The target is a type II toxin-antitoxin system death-on-curing family toxin from Sphingosinicellaceae, and the binder is a nanobody of 115 residues. Numbering runs sequentially along each chain as shown, so it won't match standard antibody schemes.

Target sequence: MAEAIALPPLQAILDLHRQSIERFGGSHGLRDSGAVEAALARAEQLLAYGGPDVGIHAVAAAVGYSLAKIRHPFVDGNNRVAWFTMFVILRLNGFYLDAREVDATAVVLGVADGSVDEISLVTFLQANSWRVRA

Starting nanobody: QVQLQESGGGLVQAGGSLRLSCAASGSSIDEPPLTWYRQAPGKQREWVATMNYRDIKTYASSVEGRFTLSRDNAKNTVYLQMNSLKPEDTAVYYCNLFRGAKHYWGQGTQVTVSS

Folding the sequences together gives this model.
């Protein structure tokens, strides 16, 4: 039985970036909208072709991994946007992502520098999220 | 350096119970999340249950209502009480934590549920 998994639209990710820069600093700017579109397309492809066991943590990790590993879709704040986008994907689908700030920073920096692979990011999201009541 | 040691596995008949332990050294179990996974031969590793740093306990739908997490901070140990065991629960069970951009895994403990 398949349940619909909700994904944020491209504009929502761009808005997350803008809000992140306004709240936490850095320079505005989008270098490569195609990189953001590719991240969402990867998630859609996983849902379409990944089989019946595709879970929301894998979908969120696919997008977050693409954003953090794809250098510089934005001028600044790529790691923060990757984190917030994973948070939003999980939240839209009934999961609350919460980790100590040091662990959240470490995992996203690890994705960006290649020390944390996508499977390890899925493991992290599973360990640091839980289902919330509707 | 962080080390995890699982114990408590064994052979049990369907409907039976086991309690697994994950003892940690080099890290406190009440700061990083401690997570149980399982892996049956030829299958992908499957998430089972997590106790996070806020003491929130979450379970995979396949085990919810049957498995219960608890901990003993004095022994730096997390327990997985497994009740109403089914043959589908047969796997090697691992505990895991993530810290400093690294996952730490125990060696695993075998659980075998016969029908």
């Amino acid at each position: 039985m398949a349940e619909a998994i909700a994904l944020p639209p491209l504009q929502a990710i761009l808005d997350l970036h803008r809000q992140s820069i306004e709240r936490f600093g850095g320079s505005h700017g989008l270098r490569d909208s195609g990189a953001v579109e590719a991240a969402l397309a990867r998630a859609e492809q996983l849902l379409a072709y990944g089989g019946p066991d595709v879970g929301i943590h894998a979908v969120a990790a696919a997008v977050g991994y693409s954003l953090a590993k794809i250098r510089h879709p934005f001028v600044d704040g790529n790691n923060r946007v990757a984190w917030f986008t994973m948070f939003v994907i999980l939240r839209l689908n009934g999961f609350y992502l919460d980790a100590r700030e040091v662990d959240a920073t470490a995992v996203v920096l690890g994705v960006a520098d290649g020390s944390v692979d996508e499977i390890s990011l899925v493991t992290f999201l599973q360990a640091n999220s839980w289902r919330v009541r509707a | 350096q962080v080390q995890l040691q699982e114990s408590g596995g064994g052979l049990v008949q369907a409907g039976g119970s086991l309690r697994l332990s994950c003892a940690a050294s080099g890290s406190s179990i009440d700061e990083p999340p401690l997570t149980w996974y399982r892996q049956a031969p030829g299958k992908q590793r499957e998430w089972v249950a997590t106790m996070n740093y806020r003491d929130i306990k979450t379970y995979a739908s396949s085990v919810e209502g049957r498995f219960t997490l608890s901990r003993d901070n004095a022994k730096n140990t997390v327990y997985l009480q497994m009740n109403s065991l089914k043959p589908e629960d047969t796997a090697v069970y691992y505990c895991n934590l993530f810290r400093g951009a690294k996952h730490y895994w125990g060696q695993g403990t075998q659980v075998t549920v016969s029908s």

The starting nanobody sits across a helical face of the target and reaches over to a neighboring loop and strand. In CDR2, Y53 and R54 engage target D98, with R54 forming a salt bridge, while I56 and T58 rest against target W130. In CDR1, E31 pairs with target R100. In CDR3, F98 sits among target V107, V116 and F124, and H103 lies by S120, T123 and F124. Framework residues Y37, W47 and W105 cover target T123 and Q126. Nothing here is measured: the structures are computed, and each change is judged by how favorably a structure prediction model rates the resulting interface.

## Step 1: T50K

The first change is T50K, in CDR2. In the starting design, T50 is a small side chain resting against target A127.

Within the binder, the T50K change is predicted to decrease affinity for the target. The starting design remains the parent. The model doesn't settle on a position for K50, so its contacts can't be read. A likely reason is that a long, charged side chain suits the space beside a small, nonpolar alanine poorly.

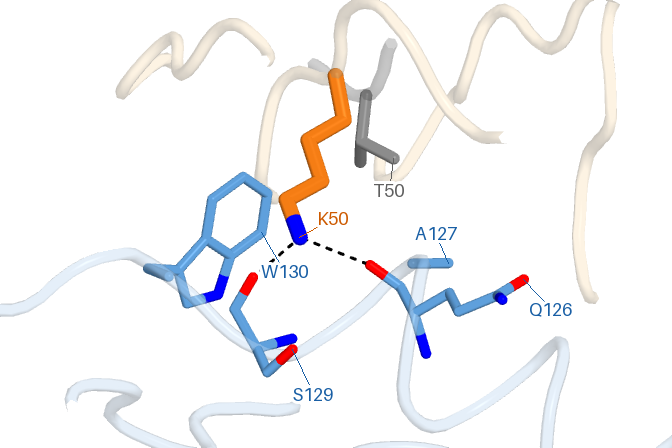
Close-up of T50K, with the old side chain in gray, the new one in orange and target residues Q126, A127, S129 and W130 in blue. In every panel, a dashed line is a polar contact in that particular model; the text goes by what most predictions agree on, which may be fewer bonds.

## Step 2: N52T

N52T is also in CDR2. In the parent, N52 only grazes target A127 and W130.

My guess, going by the model, is that N52T strengthens binding, and the design carrying it becomes the parent. T52 now rests against W130. Nearby, T50 hydrogen-bonds to the backbone of target Q126 and T58 to the backbone of target R131, while Y37 trades its bond to the T123 backbone for contact with Q126. Threonine's methyl group probably suits the tryptophan better than asparagine's fully polar end.

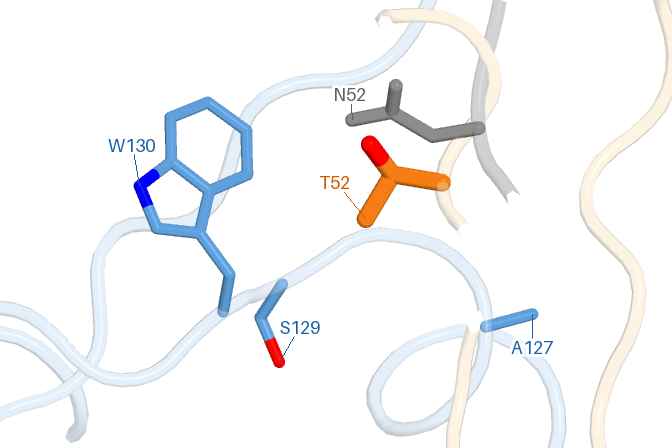
Close-up of N52T beside target residues A127, S129 and W130.

## Step 3: T52S

T52S returns to the same position. It keeps the hydroxyl of T52 but removes the methyl group, in a residue that lies against target W130.

Here's what T52S is predicted to do to this binder: it lowers affinity. T52 stays in the parent. S52 has no lasting contact with the target, and T58 loses its hydrogen bond to the R131 backbone. The inference is that the methyl group matters here, since a hydroxyl alone doesn't hold the contact with W130.

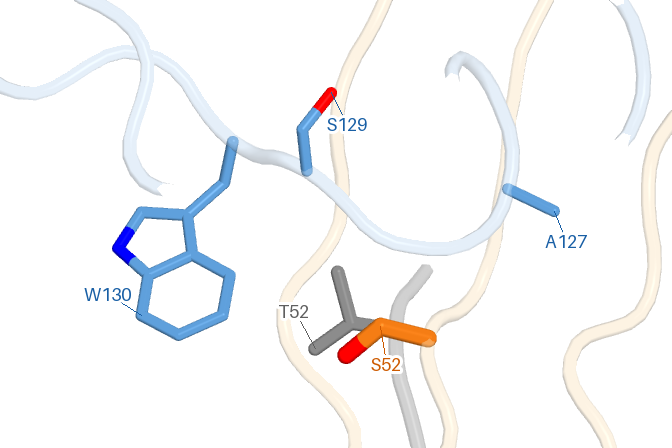
Close-up of T52S beside target residues A127, S129 and W130.

## Step 4: R54L

R54L replaces a charged CDR2 side chain with a nonpolar one. In the parent, R54 lies against target D98 and forms a salt bridge with it.

When R54L was modeled, the complex with the target was strongly destabilized. The parent keeps R54. The model gives no dependable placement for L54, but leucine has no charge with which to answer an aspartate, and losing that pairing is the likely cause.

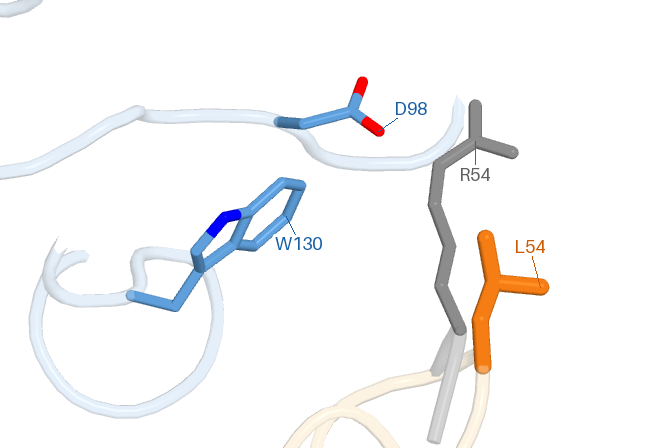
Close-up of R54L, the variant laid onto the earlier design's pose, with target residues D98 and W130.

## Step 5: F98M

F98M moves to CDR3. In the parent, F98 touches target D103 and F124.

If I had to sum up the prediction for F98M in a word, it'd be better. M98 enters the parent. It touches the same two target residues, and the backbone of binder G100 gains a hydrogen bond to target D103. Methionine is nonpolar like phenylalanine but more flexible, which may let the loop settle more comfortably; that is an inference, as the side chain's own contacts hardly differ.

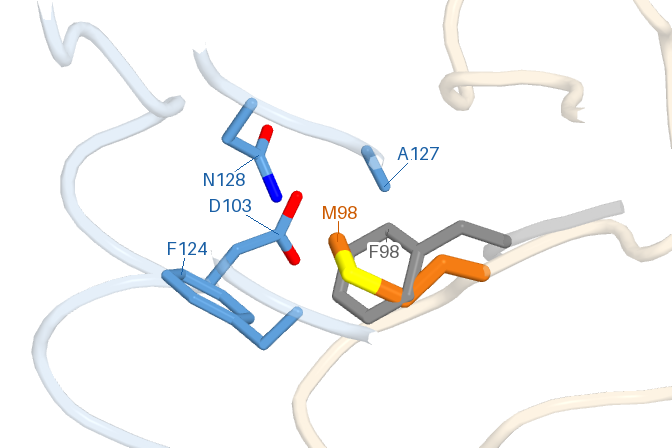
Close-up of F98M beside target residues D103, F124, A127 and N128.

## Step 6: H103N

H103N is at the far end of CDR3. In the parent, binder H103 rests against target T123.

Within the binder, the H103N change is not predicted to alter affinity for the target by any clear margin, so H103 stays. N103 keeps the contact with T123. Around it, M98 leaves target D103 for T123 and A127, A101 loses its contact with A106, and the backbone of P32 gains a hydrogen bond to R100. These gains and losses may roughly cancel, with one polar side chain standing in for another.

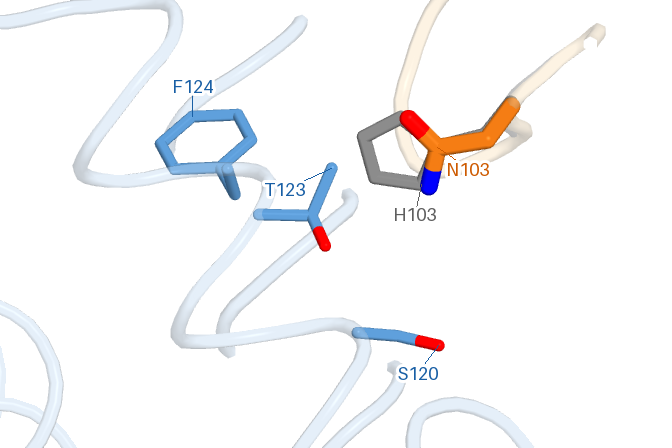
Close-up of H103N beside target residues S120, T123 and F124.

## Step 7: I56G

I56G strips a CDR2 position of its side chain. In the parent, I56 lies against target W130.

My guess, again from the model, is that I56G weakens binding, and by a large margin. I56 remains in the parent. G56 has no lasting contact with the target. The likely reason is simple: glycine offers no nonpolar surface to cover the tryptophan.

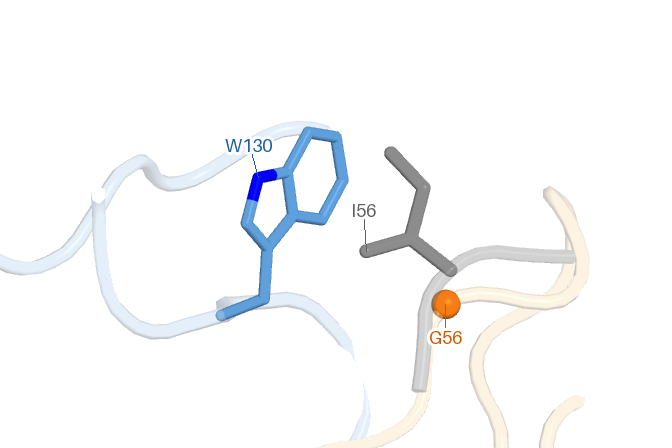
Close-up of I56G beside target residue W130.

## Step 8: R99Q

R99Q removes a positive charge from CDR3. In the parent, R99 makes no lasting contact with the target.

Here's what R99Q is predicted to do to this binder: it keeps affinity about unchanged. The parent retains R99. Q99 doesn't touch the target either, though the backbone of E31 gains a hydrogen bond to target R100. A side chain that stays clear of the target probably has little to lose when it is swapped.

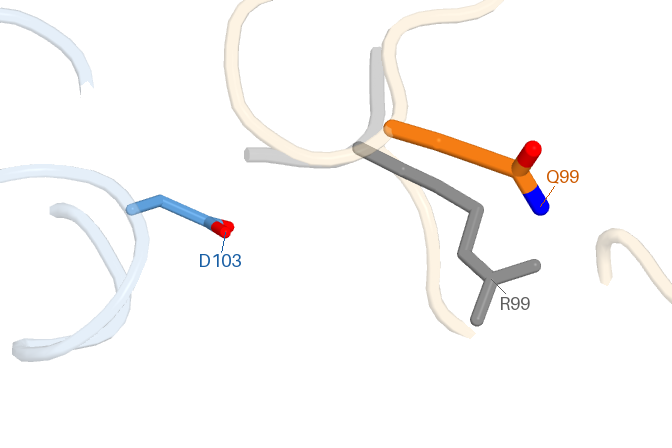
Close-up of R99Q, with target residue D103 drawn.

## Step 9: E31D

E31D shortens an acidic side chain in CDR1. In the parent, E31 forms a salt bridge with target R100.

When E31D was modeled, the complex with the target was essentially unaffected, and E31 stays in the parent. D31 forms the same salt bridge. The negative charge seems to be what counts here, with the shorter side chain still able to deliver it.

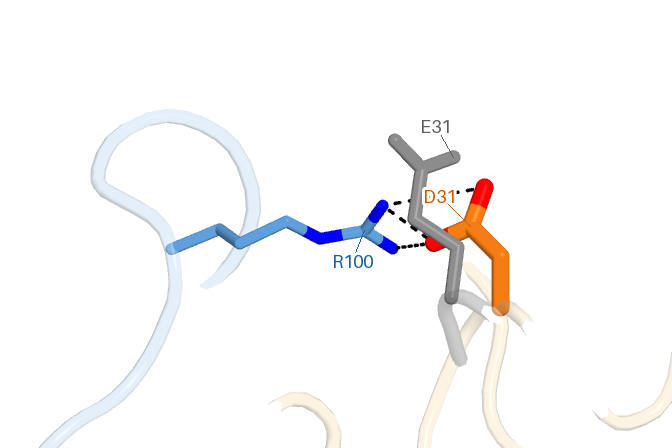
Close-up of E31D beside target residue R100.

## Step 10: N96D

N96D introduces a negative charge at the base of CDR3. In the parent, N96 has only marginal contact with target T123.

If I had to sum up the prediction for N96D in a word, it'd be worse, and by a lot. N96 stays. D96 has the same marginal contact, while M98 shifts from target D103 to A127. H103N brought a similar shift without a clear cost, so that alone is a poor explanation. The contacts don't account for the size of this loss.

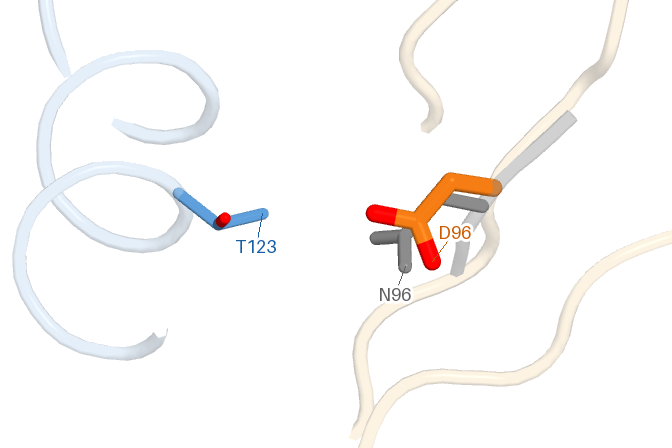
Close-up of N96D beside target residue T123.

## Step 11: Y53R

Y53R is in CDR2. In the parent, Y53 hydrogen-bonds to target D98 and lies against D98, A99 and R100.

Within the binder, the Y53R change is predicted to decrease affinity for the target. Y53 remains. R53 forms a salt bridge with D98 and still touches A99 and R100, while M98 loses its contact with target D103. Even with a new charge pairing, the loss of the aromatic ring probably costs more than it returns.

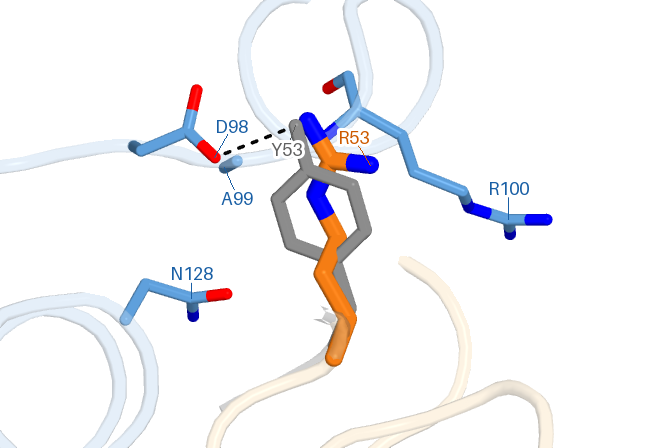
Close-up of Y53R beside target residues D98, A99, R100 and N128.

## Step 12: Y53Q

Y53Q puts a smaller, uncharged polar side chain at the same position, where Y53 spans target D98, A99 and R100.

My guess from the modeling is that Y53Q weakens binding, and severely. The parent is unchanged. Q53 keeps only the contact with R100, although framework residue W47 gains one with target F95. Glutamine is polar but has no ring, and it seems unable to cover what tyrosine covers.

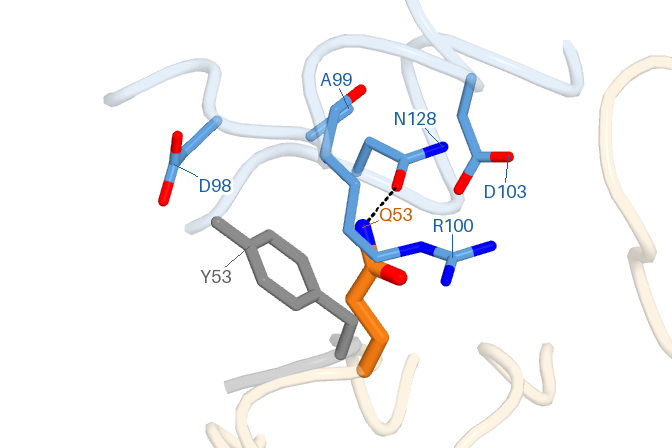
Close-up of Y53Q beside target residues D98, A99, R100, D103 and N128.

## Step 13: Y53V

Y53V tries a small nonpolar side chain in place of the same tyrosine, with its hydrogen bond to D98 and its contacts along D98, A99 and R100.

Here's what Y53V is predicted to do to this binder: it lowers affinity by a large margin. Y53 stays. V53 isn't placed reliably, so its contacts remain unknown, but valine has neither the aromatic ring nor a polar group to offer D98.

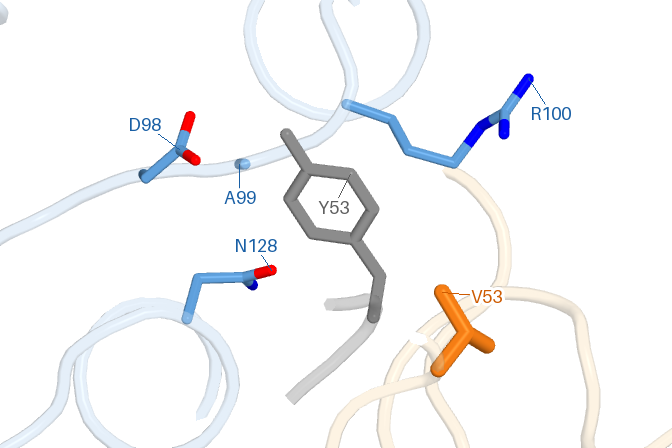
Close-up of Y53V, the variant laid onto the earlier design's pose, with target residues D98, A99, R100 and N128.

## Step 14: A101I

A101I enlarges a nonpolar side chain in CDR3. In the parent, A101 touches only target A106.

When A101I was modeled, the complex with the target was stabilized, and I101 joins the parent. It reaches target D103, A106, V107 and F124. The P32 backbone gains a hydrogen bond to R100, while M98 and the G100 backbone both lose their contacts with D103. The larger nonpolar surface against A106, V107 and F124 probably outweighs those losses.

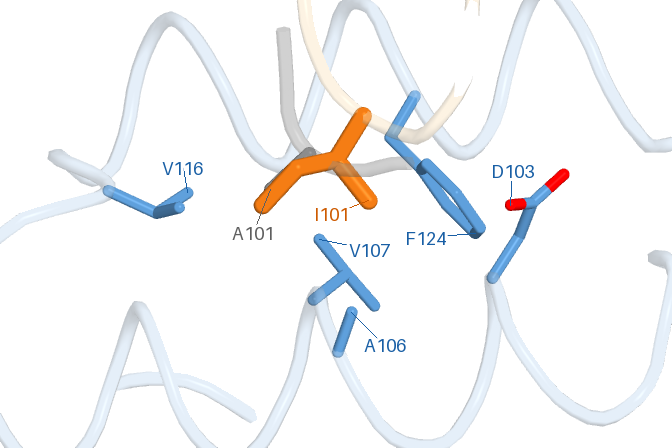
Close-up of A101I beside target residues D103, A106, V107, V116 and F124.

## Step 15: R54Y

R54Y returns to the CDR2 arginine that forms a salt bridge with target D98, and offers an aromatic side chain instead.

If I had to sum up the prediction for R54Y in a word, it'd be worse, again by a large margin. R54 stays. The position of Y54 is uncertain in the model. As with leucine, the positive charge facing D98 is gone, and tyrosine's polar hydroxyl evidently doesn't replace it.

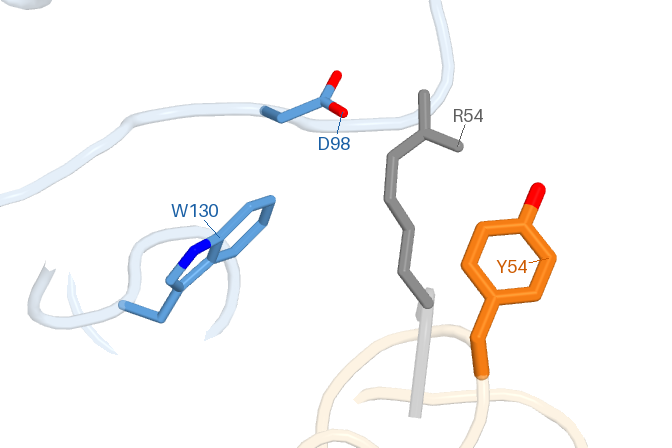
Close-up of R54Y, the variant laid onto the earlier design's pose, with target residues D98 and W130.

## Step 16: S28T

S28T adds a methyl group in CDR1. In the parent, S28 makes no lasting contact with the target.

Within the binder, the S28T change is not predicted to alter affinity for the target noticeably, so S28 stays. T28 makes no lasting contact either, which probably explains why so little happens.

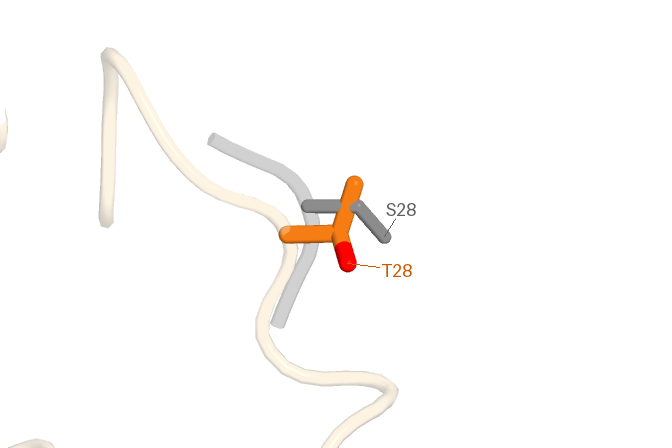
Close-up of S28T, where no target residue is close enough to be drawn.

## The final design

The overall best is the starting nanobody with N52T, F98M and A101I. It is predicted to be far better than the start, and the model is confident in its interface.

Final nanobody: QVQLQESGGGLVQAGGSLRLSCAASGSSIDEPPLTWYRQAPGKQREWVATMTYRDIKTYASSVEGRFTLSRDNAKNTVYLQMNSLKPEDTAVYYCNLMRGIKHYWGQGTQVTVSS

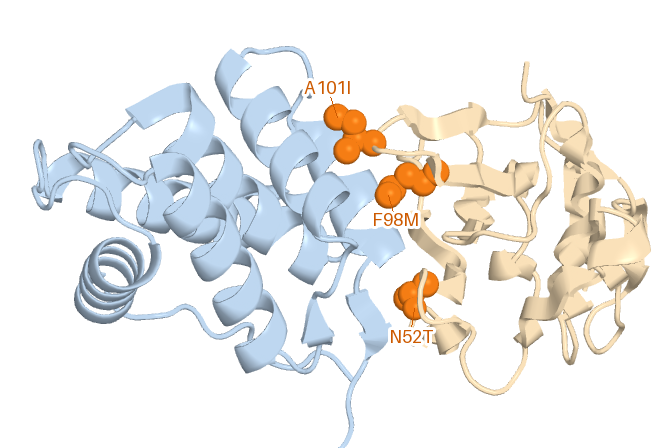
The whole final complex, with the target in pale blue, the binder in pale orange and the side chains that differ from the start as orange spheres.

## What this target wants from a binder

The predictions favor a CDR2 that does two jobs. At target D98, they favor a positive charge at 54, where both leucine and tyrosine fail badly, and a tyrosine at 53, where arginine, glutamine and valine all fall short, even though arginine finds a salt bridge. At target W130, they favor side chains with some nonpolar surface: isoleucine over glycine at 56, and threonine over asparagine or serine at 52. Position 50, beside A127, favors the small threonine over lysine.

In CDR3, the helical face around A106, V107 and F124 rewards nonpolar bulk at 101, and methionine is preferred to phenylalanine at 98, for reasons that are less clear. An acid at 96 is best avoided, though the contacts don't say why. Position 103 tolerates either histidine or asparagine.

In CDR1, an acid at 31 can pair with target R100, and either length serves. Positions 28 and 99 lie away from the target, and the single change tried at each made little difference, so they look like poor places to seek affinity.